Side-chain changes in a nanobody against a Myxococcales DUF2489 protein

The target was a DUF2489 domain-containing protein from Myxococcales.

Target sequence: MAEVPPTIRMQLCIEDVLRNRVPLFDGVERLLGISEQVPELARDRDLRKLAELLAQVEHLPIGAARAHWQREALHRVDRELMELERRHQDAVFYACRRLQDALGRLLA

Starting nanobody, numbered sequentially rather than by an antibody scheme: QVQLQESGGGLVQAGGSLRLSCAASEHLDRVRLLGWFRQAPGKEREFVAAIRWSNGRTYYADSVKGRFTISRDNAKRTQYLQMSSLKPEDTAVYYCAALKFRADYADLEDYAYWGQGTQVTVSS

A model of the two together, with the target as the first chain:
Amino acid sequence: MAEVPPTIRMQLCIEDVLRNRVPLFDGVERLLGISEQVPELARDRDLRKLAELLAQVEHLPIGAARAHWQREALHRVDRELMELERRHQDAVFYACRRLQDALGRLLA
Amino acid sequence: QVQLQESGGGLVQAGGSLRLSCAASEHLDRVRLLGWFRQAPGKEREFVAAIRWSNGRTYYADSVKGRFTISRDNAKRTQYLQMSSLKPEDTAVYYCAALKFRADYADLEDYAYWGQGTQVTVSS
Repeated sequence: MAEVPPTIRMQLCIEDVLRNRVPLFDGVERLLGISEQVPELARDRDLRKLAELLAQVEHLPIGAARAHWQREALHRVDRELMELERRHQDAVFYACRRLQDALGRLLA
Repeated sequence: QVQLQESGGGLVQAGGSLRLSCAASEHLDRVRLLGWFRQAPGKEREFVAAIRWSNGRTYYADSVKGRFTISRDNAKRTQYLQMSSLKPEDTAVYYCAALKFRADYADLEDYAYWGQGTQVTVSS
């Protein structure tokens, strides 16, 4: 898996986010993790924006952290998570589309 | 359960051309990428080229851009690597690979399926 270039892995992750194949912030977290392997994007403004948006949901269980929560506790907090996803979806999609263009230039 | 079989390798002179084929044993459900990797003796396996299954977009390593072309024939469940302007440094075992979706968030690794490899040797 590490053999596929991180730039390609980022494009696949962005597609997952834009096509709603993964929960919004699970996708953002994965994307930011892969981006650490792409030094050409170290100062990218869209990645910084995504990191800022992810930080706003860090108090809620996303991704693998959900496995540590009781089902009833998850039920109570998932309404807040859904609202934050709804609130931020447009900003995440905008940043992702701009990142898609930047990655296309790096891969050209 | 998916099996990939490479063919088309062999010996060729520098400047020559060769076409590799990779056939799948069954439909490639949920495939994200089909690609080629290569490994020369004593080196790590490296990325060569890939094609995104959903839209046909292609990707190439810098070392092969302009010389290699990846393509697919969905009806035959086959992908191809057309290699031109071959150099001795292209000598390697070439592996076909398929990368599939993973739906389990507890383990976020993508799954890769690999062929057995085909030898390409470019003589000077």

All structures and binding effects described here were computed, not measured.

1. The first variant changed arginine 52 to asparagine, serine 54 to aspartate and tyrosine 59 to leucine, all in the binder's CDR2. Arg52 had formed a salt bridge with target Glu15, to which Ser54 was hydrogen-bonded. Arg52 and Tyr59 had both hydrogen-bonded to target Gln11, and Tyr59 lay against target Ile8 and Leu107. Relative to the starting design, the combination was predicted to be highly detrimental to binding. No reliable bound structure emerged. Removing a positive charge and adding a negative one near Glu15 probably hurt, as may the loss of the aromatic ring. The starting design remained the current lead.

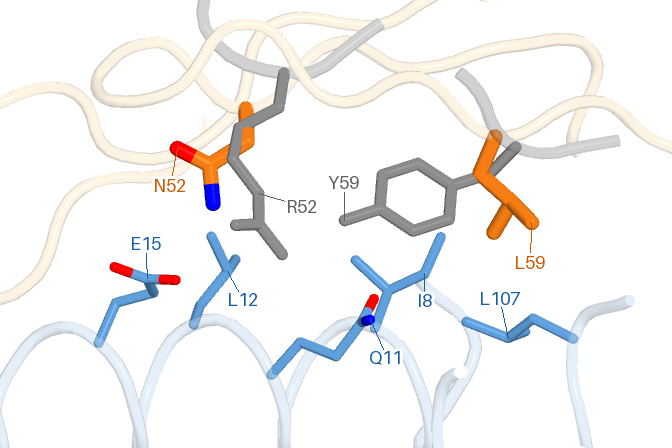
Tyrosine 59 to leucine and arginine 52 to asparagine, with old side chains in gray, new ones in orange, and target Ile8, Gln11, Leu12, Glu15 and Leu107 in blue. Here and below, any dashes link polar atoms that lie close in one sampled model; the description keeps to bonds found in a majority of the models.

2. Binder arginine 52 was changed to lysine, and tyrosine 105, in CDR3, to arginine. Arg52 had engaged target Gln11 and Glu15, while Tyr105 rested against target Val22 and Asp26. For this variant, the predicted strength of binding grew, and it became the current lead. Lys52 kept the salt bridge but not the bond to Gln11, and Arg105 lay along target Val22 and Pro23. Binder Leu33 loosened from target Ile8. Arginine's long, flexible chain may fit the target loop better than a rigid ring, although either change could have produced the gain.

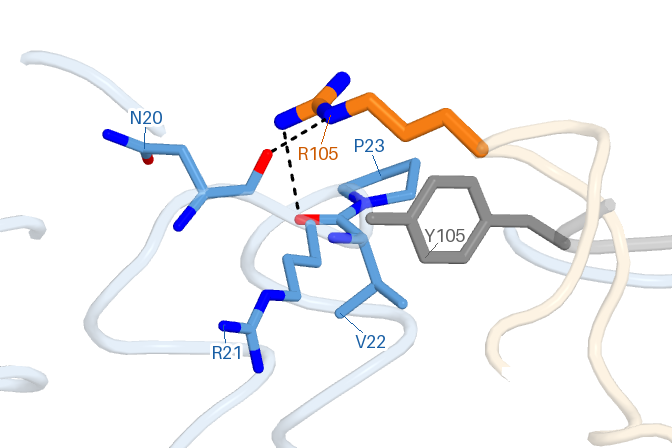
Tyrosine 105 to arginine beside target Asn20, Arg21, Val22 and Pro23, with the old binder overlaid on the new pose.

3. In CDR3, arginine 105 was changed back to tyrosine, and glutamate 109 to valine. Arg105 had contacted target Val22 and Pro23, whereas Glu109 only grazed target Arg30. Modelled binding with these changes worsened, and the current lead was kept. The binder shifted, leaving Tyr105 just within reach of target Arg30 and Val109 of target Met1, while binder Arg32 gained a salt bridge to target Glu15. That gain apparently did not make up for the lost contact with the loop.

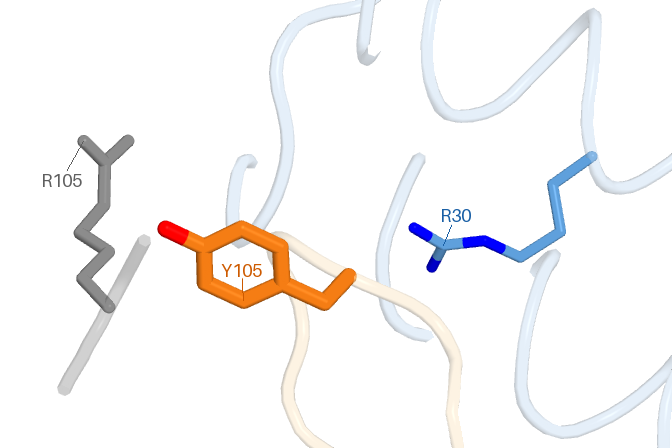
Arginine 105 to tyrosine near target Arg30, with the old binder overlaid on the new pose.

4. This variant changed binder tyrosine 59 to aspartate and aspartate 110 to phenylalanine. Tyr59 had touched target Ile8, Gln11 and Leu107, while Asp110, in CDR3, had no consistent partner. Given these changes, predicted binding dropped sharply, and neither was kept. The binder could not be placed with confidence. A plausible reason is that a short, charged aspartate is costly to bury against isoleucine and leucine.

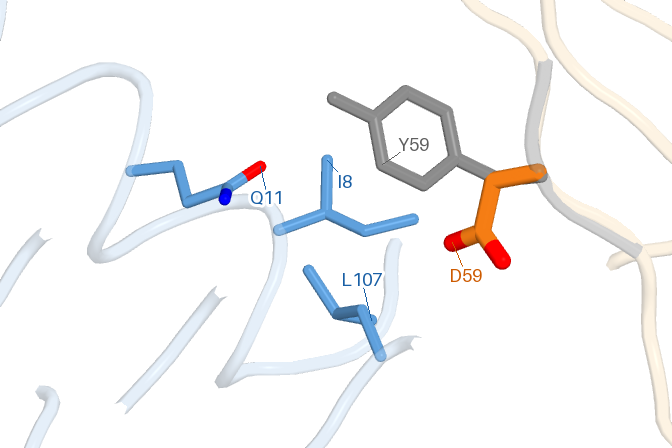
Tyrosine 59 to aspartate near target Ile8, Gln11 and Leu107, with the variant overlaid on the earlier pose.

5. Binder tyrosine 59 was changed to lysine, and arginine 102 to leucine. The tyrosine had covered target Ile8 and Leu107, while Arg102, in CDR3, made no lasting contact. The pair greatly weakened computed binding and was set aside. No dependable complex was obtained. Since both charges had now fared poorly at position 59, loss of the ring seemed a likelier cause than the sign of the charge.

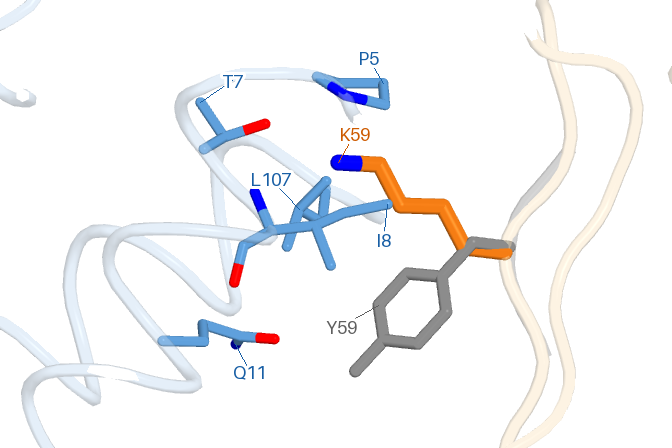
Tyrosine 59 to lysine near target Pro5, Thr7, Ile8, Gln11 and Leu107, overlaid on the earlier pose.

6. Three CDR3 changes came together: phenylalanine 101 to glycine, arginine 105 to tyrosine and leucine 108 to tryptophan. Phe101 had leaned on target Arg21, and Arg105 on target Val22 and Pro23. Leu108 had touched target Asp26 and Arg30, with its backbone hydrogen-bonded to the latter. The set was expected to be very harmful to binding relative to the current lead, which stayed in place. With no trustworthy structure, the cause was uncertain. Glycine may have loosened CDR3, or the larger rings may have fitted poorly.

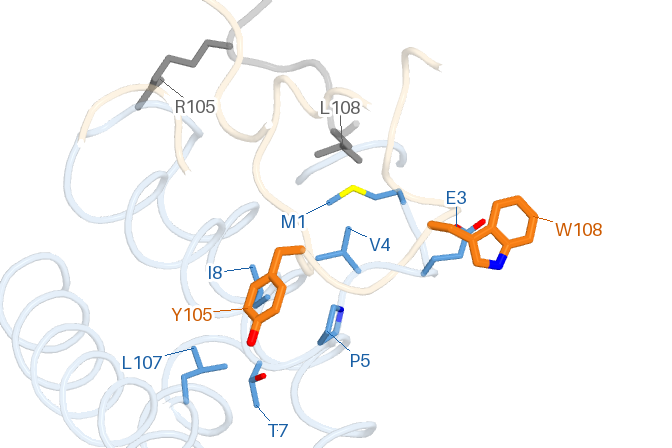
Leucine 108 to tryptophan and arginine 105 to tyrosine, overlaid on the earlier pose, with target residues including Met1, Glu3, Pro5, Ile8 and Leu107.

7. Binder arginine 32, in CDR1, was changed to tyrosine, and tyrosine 59 to histidine. Arg32 had formed a salt bridge with target Asp16, touched target Leu12 and hydrogen-bonded to its backbone, while sitting near the like charge of target Arg21. Tyr59 had met target Ile8, Gln11 and Leu107. For this variant, the predicted strength of binding shrank greatly, and it was discarded. Its position on the target was unresolved. Tyrosine cannot supply the charge that paired with Asp16, and histidine offers less hydrophobic surface, so both changes may have contributed.

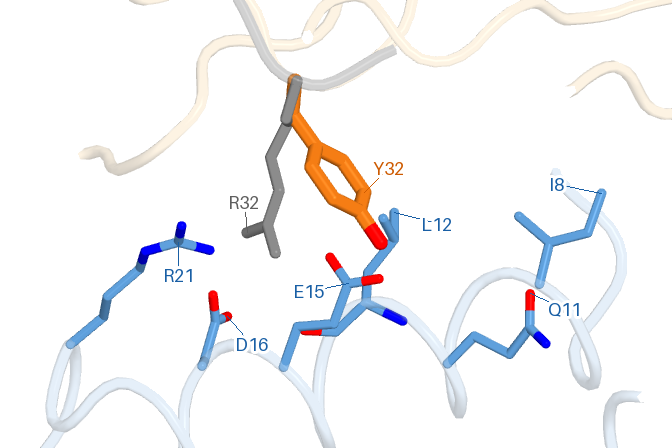
Arginine 32 to tyrosine near target Leu12, Glu15, Asp16 and Arg21, overlaid on the earlier pose.

8. The next variant changed binder leucine 33 to alanine and tyrosine 59 to methionine. Leu33, in CDR1, had brushed target Val4, Ile8 and Leu12, and Tyr59 had contacted target Ile8, Gln11 and Leu107. Computed binding with this pair worsened markedly, so the current lead stood. No convincing pose was found. Methionine, like leucine earlier, is hydrophobic, which hinted that this property alone was insufficient at position 59, although trimming Leu33 could also have left a gap.

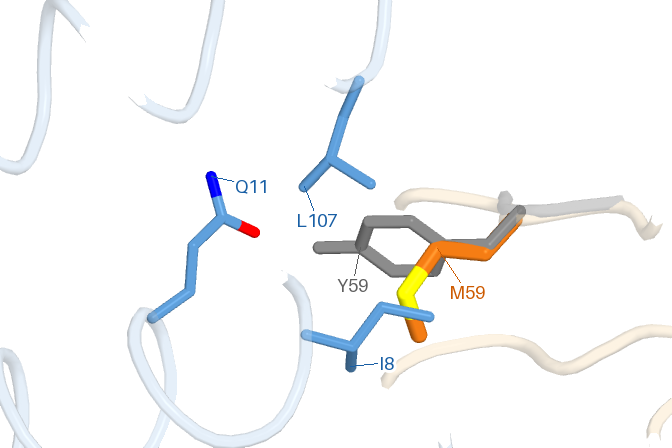
Tyrosine 59 to methionine near target Ile8, Gln11 and Leu107, overlaid on the earlier pose.

9. Binder tyrosine 59 was changed to aspartate, this time with leucine 99 to histidine. Tyr59 had spanned target Ile8 and Leu107, and Leu99, in CDR3, had rested against target Met1. With both changes, expected binding fell steeply, and neither was carried forward. The complex could not be modelled reliably. Each change put a polar group where hydrophobic side chains had met, which probably made those surfaces less favorable to bury.

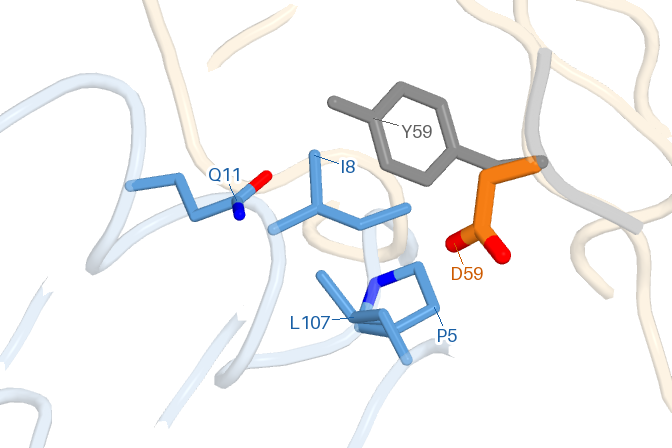
Tyrosine 59 to aspartate near target Pro5, Ile8, Gln11 and Leu107, overlaid on the earlier pose.

10. Binder arginine 32 was changed to tryptophan, and arginine 105 to tyrosine. Arg32 had held target Leu12 and Asp16, and Arg105 target Val22 and Pro23. These changes severely weakened predicted binding, leaving the current lead as it was. No credible bound arrangement appeared. Earlier designs with Tyr105 had still docked, so suspicion fell partly on Trp32, which is bulky and cannot form a salt bridge.

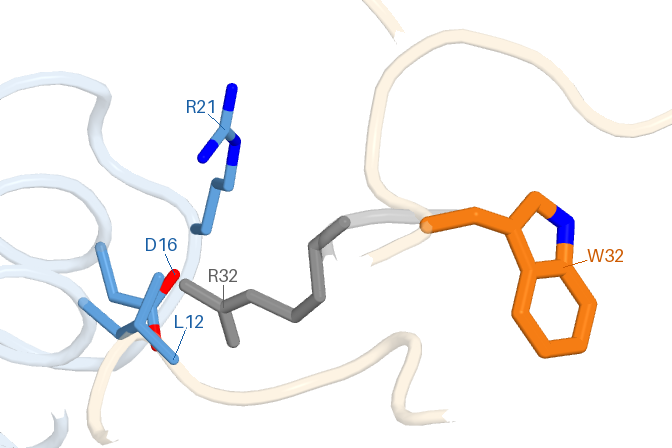
Arginine 32 to tryptophan near target Leu12, Asp16 and Arg21, overlaid on the earlier pose.

11. This variant changed binder arginine 32 to lysine and alanine 106 to tyrosine. Arg32 had engaged target Leu12 and Asp16 close to target Arg21, while Ala106, in CDR3, had no regular contact. The pair was predicted to be beneficial for binding, and the variant became the current lead. Lys32 kept the salt bridge, giving up the Leu12 contacts but also the close approach to Arg21. Tyr106 reached target Pro23 and Arg66. Elsewhere, binder Leu33 settled against target Leu12 and binder Phe37 and Ala97 against target Met1, while binder Phe47 left target Ile8. Reduced repulsion and the added aromatic surface may both have helped.

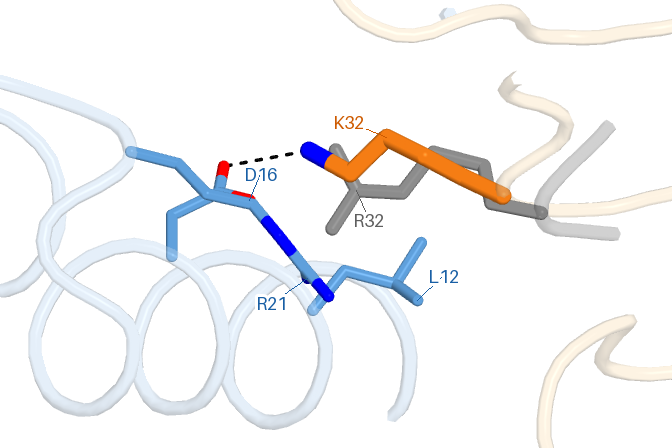
Arginine 32 to lysine with target Leu12, Asp16 and Arg21.

12. On this new background, binder arginine 105 was changed to tyrosine and glutamate 109 to valine. Arg105 had lain along target Val22 and Pro23 and hydrogen-bonded to the Val22 backbone, whereas Glu109 had no stable partner. For this variant, the modelled strength of binding shrank substantially, and it was not kept. Yet Tyr105 preserved those interactions and added target Arg21. Binder Leu108 moved from target Gly63 and Ala64 to Val22 and Asp26, and binder Phe47 regained target Ile8. The contacts did not readily explain so large a loss.

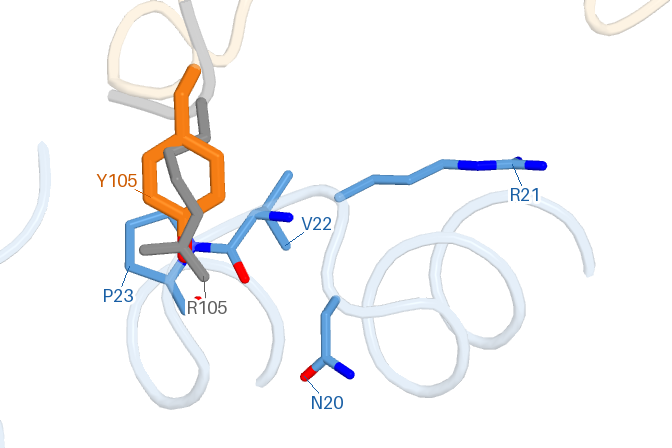
Arginine 105 to tyrosine with target Asn20, Arg21, Val22 and Pro23.

13. In CDR3, alanine 98 was changed to tyrosine, tyrosine 106 to lysine and leucine 108 to serine. Ala98 had skimmed target Met1, and Tyr106 had touched target Pro23 and Arg66. Leu108 had sat against target Gly63 and Ala64, its backbone bonded to target Arg30. Predicted binding with these changes became far worse, and the current lead was retained. There was no reliable structure to inspect. Lysine may have been repelled by Arg66, serine offers little hydrophobic surface, and Tyr98 may have been crowded.

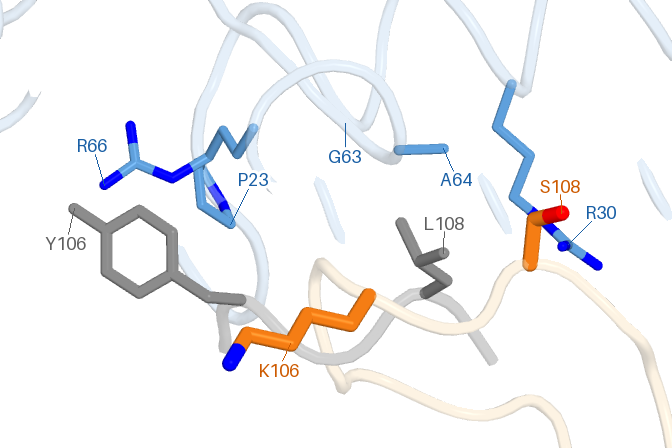
Leucine 108 to serine and tyrosine 106 to lysine with target Pro23, Arg30, Gly63, Ala64 and Arg66.

14. Binder arginine 57, in CDR2, was changed to tyrosine, and leucine 99 to methionine. Arg57 had made glancing contact with target Gln11, Leu107 and Ala108, and Leu99 had pressed against target Met1. Given this pair, computed binding dropped, and the variant was set aside. Tyr57 found no consistent partner, Met99 still met Met1, and binder Phe47 regained target Ile8. These small differences left the cause unclear, though Arg57's charge may have been useful near the target's C-terminal carboxylate.

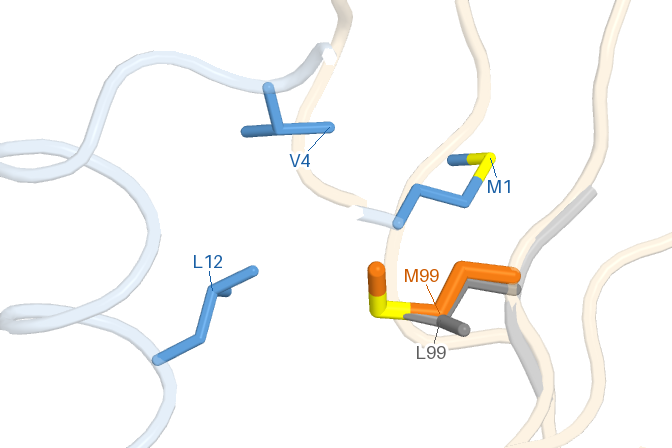
Leucine 99 to methionine with target Met1, Val4 and Leu12.

15. This variant changed binder lysine 52 to isoleucine, phenylalanine 101 to alanine and alanine 112 to methionine. Lys52 had formed a salt bridge with target Glu15, while in CDR3 Phe101 had touched target Arg21 and Ala112 target Met1. Together the changes improved predicted binding, and all entered the current lead. Ile52 lay against target Gln11, binder Ser54 gained a hydrogen bond to Glu15, and binder Phe47 returned to target Ile8. Ala101 only grazed Arg21, and Met112 lightly touched target Met1 and Val4, while binder Phe37, Ala97 and Trp114 lost Met1. A better fit along the target helix may have outweighed the lost salt bridge, but no change was tested alone.

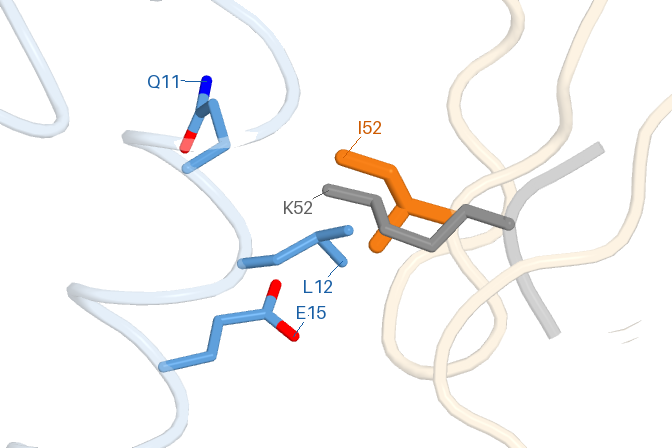
Lysine 52 to isoleucine with target Gln11, Leu12 and Glu15.

16. In CDR3, arginine 102 was changed to glutamine and arginine 105 to valine. Arg102 had come to touch target Val22, near the like charge of target Arg30. Arg105 had contacted target Val22 and Pro23 and bonded to the Val22 backbone. Relative to the current lead, the pair was predicted to be detrimental to binding and was not adopted. Gln102 made no lasting contact, and Val105 only skimmed the loop. Binder Leu108 traded target Gly63 and Ala64 for Arg30, and binder Phe37 lost target Val4. The shorter side chains probably lacked the reach to hold the loop.

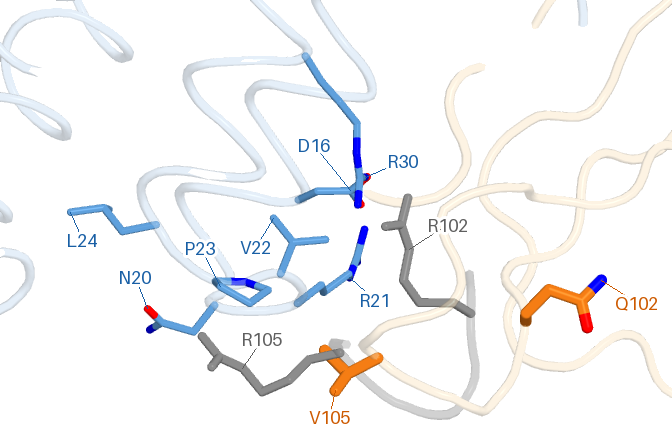
Arginine 105 to valine and arginine 102 to glutamine with target residues including Arg21, Val22, Pro23 and Arg30.

The best design overall was variant 15, which differed from the start by Lys32, Ile52, Ala101, Arg105, Tyr106 and Met112. It was predicted to bind far better than the starting nanobody, with moderate confidence in its modelled interface.

Final sequence: QVQLQESGGGLVQAGGSLRLSCAASEHLDRVKLLGWFRQAPGKEREFVAAIIWSNGRTYYADSVKGRFTISRDNAKRTQYLQMSSLKPEDTAVYYCAALKARADRYDLEDYMYWGQGTQVTVSS

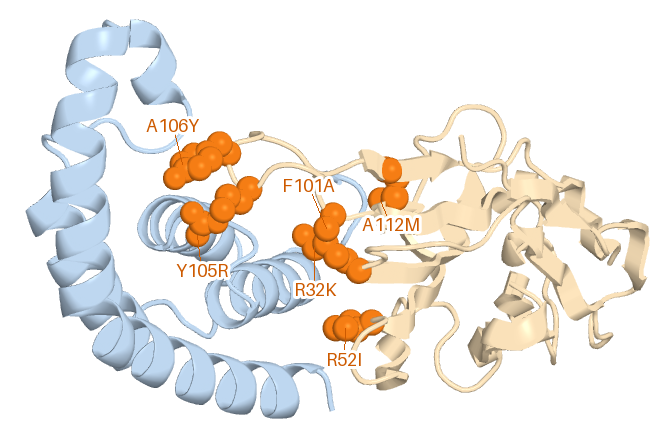
The whole final complex, with the target in pale blue, the binder in pale orange and the side chains that differ from the start as orange spheres.

Because changes always came in groups, the target's preferences at single positions remained inferences. Along the helix running through target Ile8 and Asp16, the predictions favored binder Tyr59 over the patch formed by Ile8 and Leu107, and a positive residue at binder position 32 facing Asp16, with lysine in the best design. Binder Ser54 supplied a hydrogen bond to target Glu15, and position 52 did not require a charge.

In CDR3, the predictions favored the long Arg105 along target Val22 and Pro23, the aromatic Tyr106 on Pro23, and leucines at 99 and 108 against target Met1 and the Gly63 and Ala64 loop, respectively. Framework residues, never varied, completed the modelled interface: binder Arg45 paired with target Glu3, and binder Phe37, Phe47 and Trp114 covered the target's N-terminal stretch. The predictions disfavored variants that replaced Tyr59 or Arg105, put an aromatic ring at position 32, or brought polar side chains to positions 99 or 108.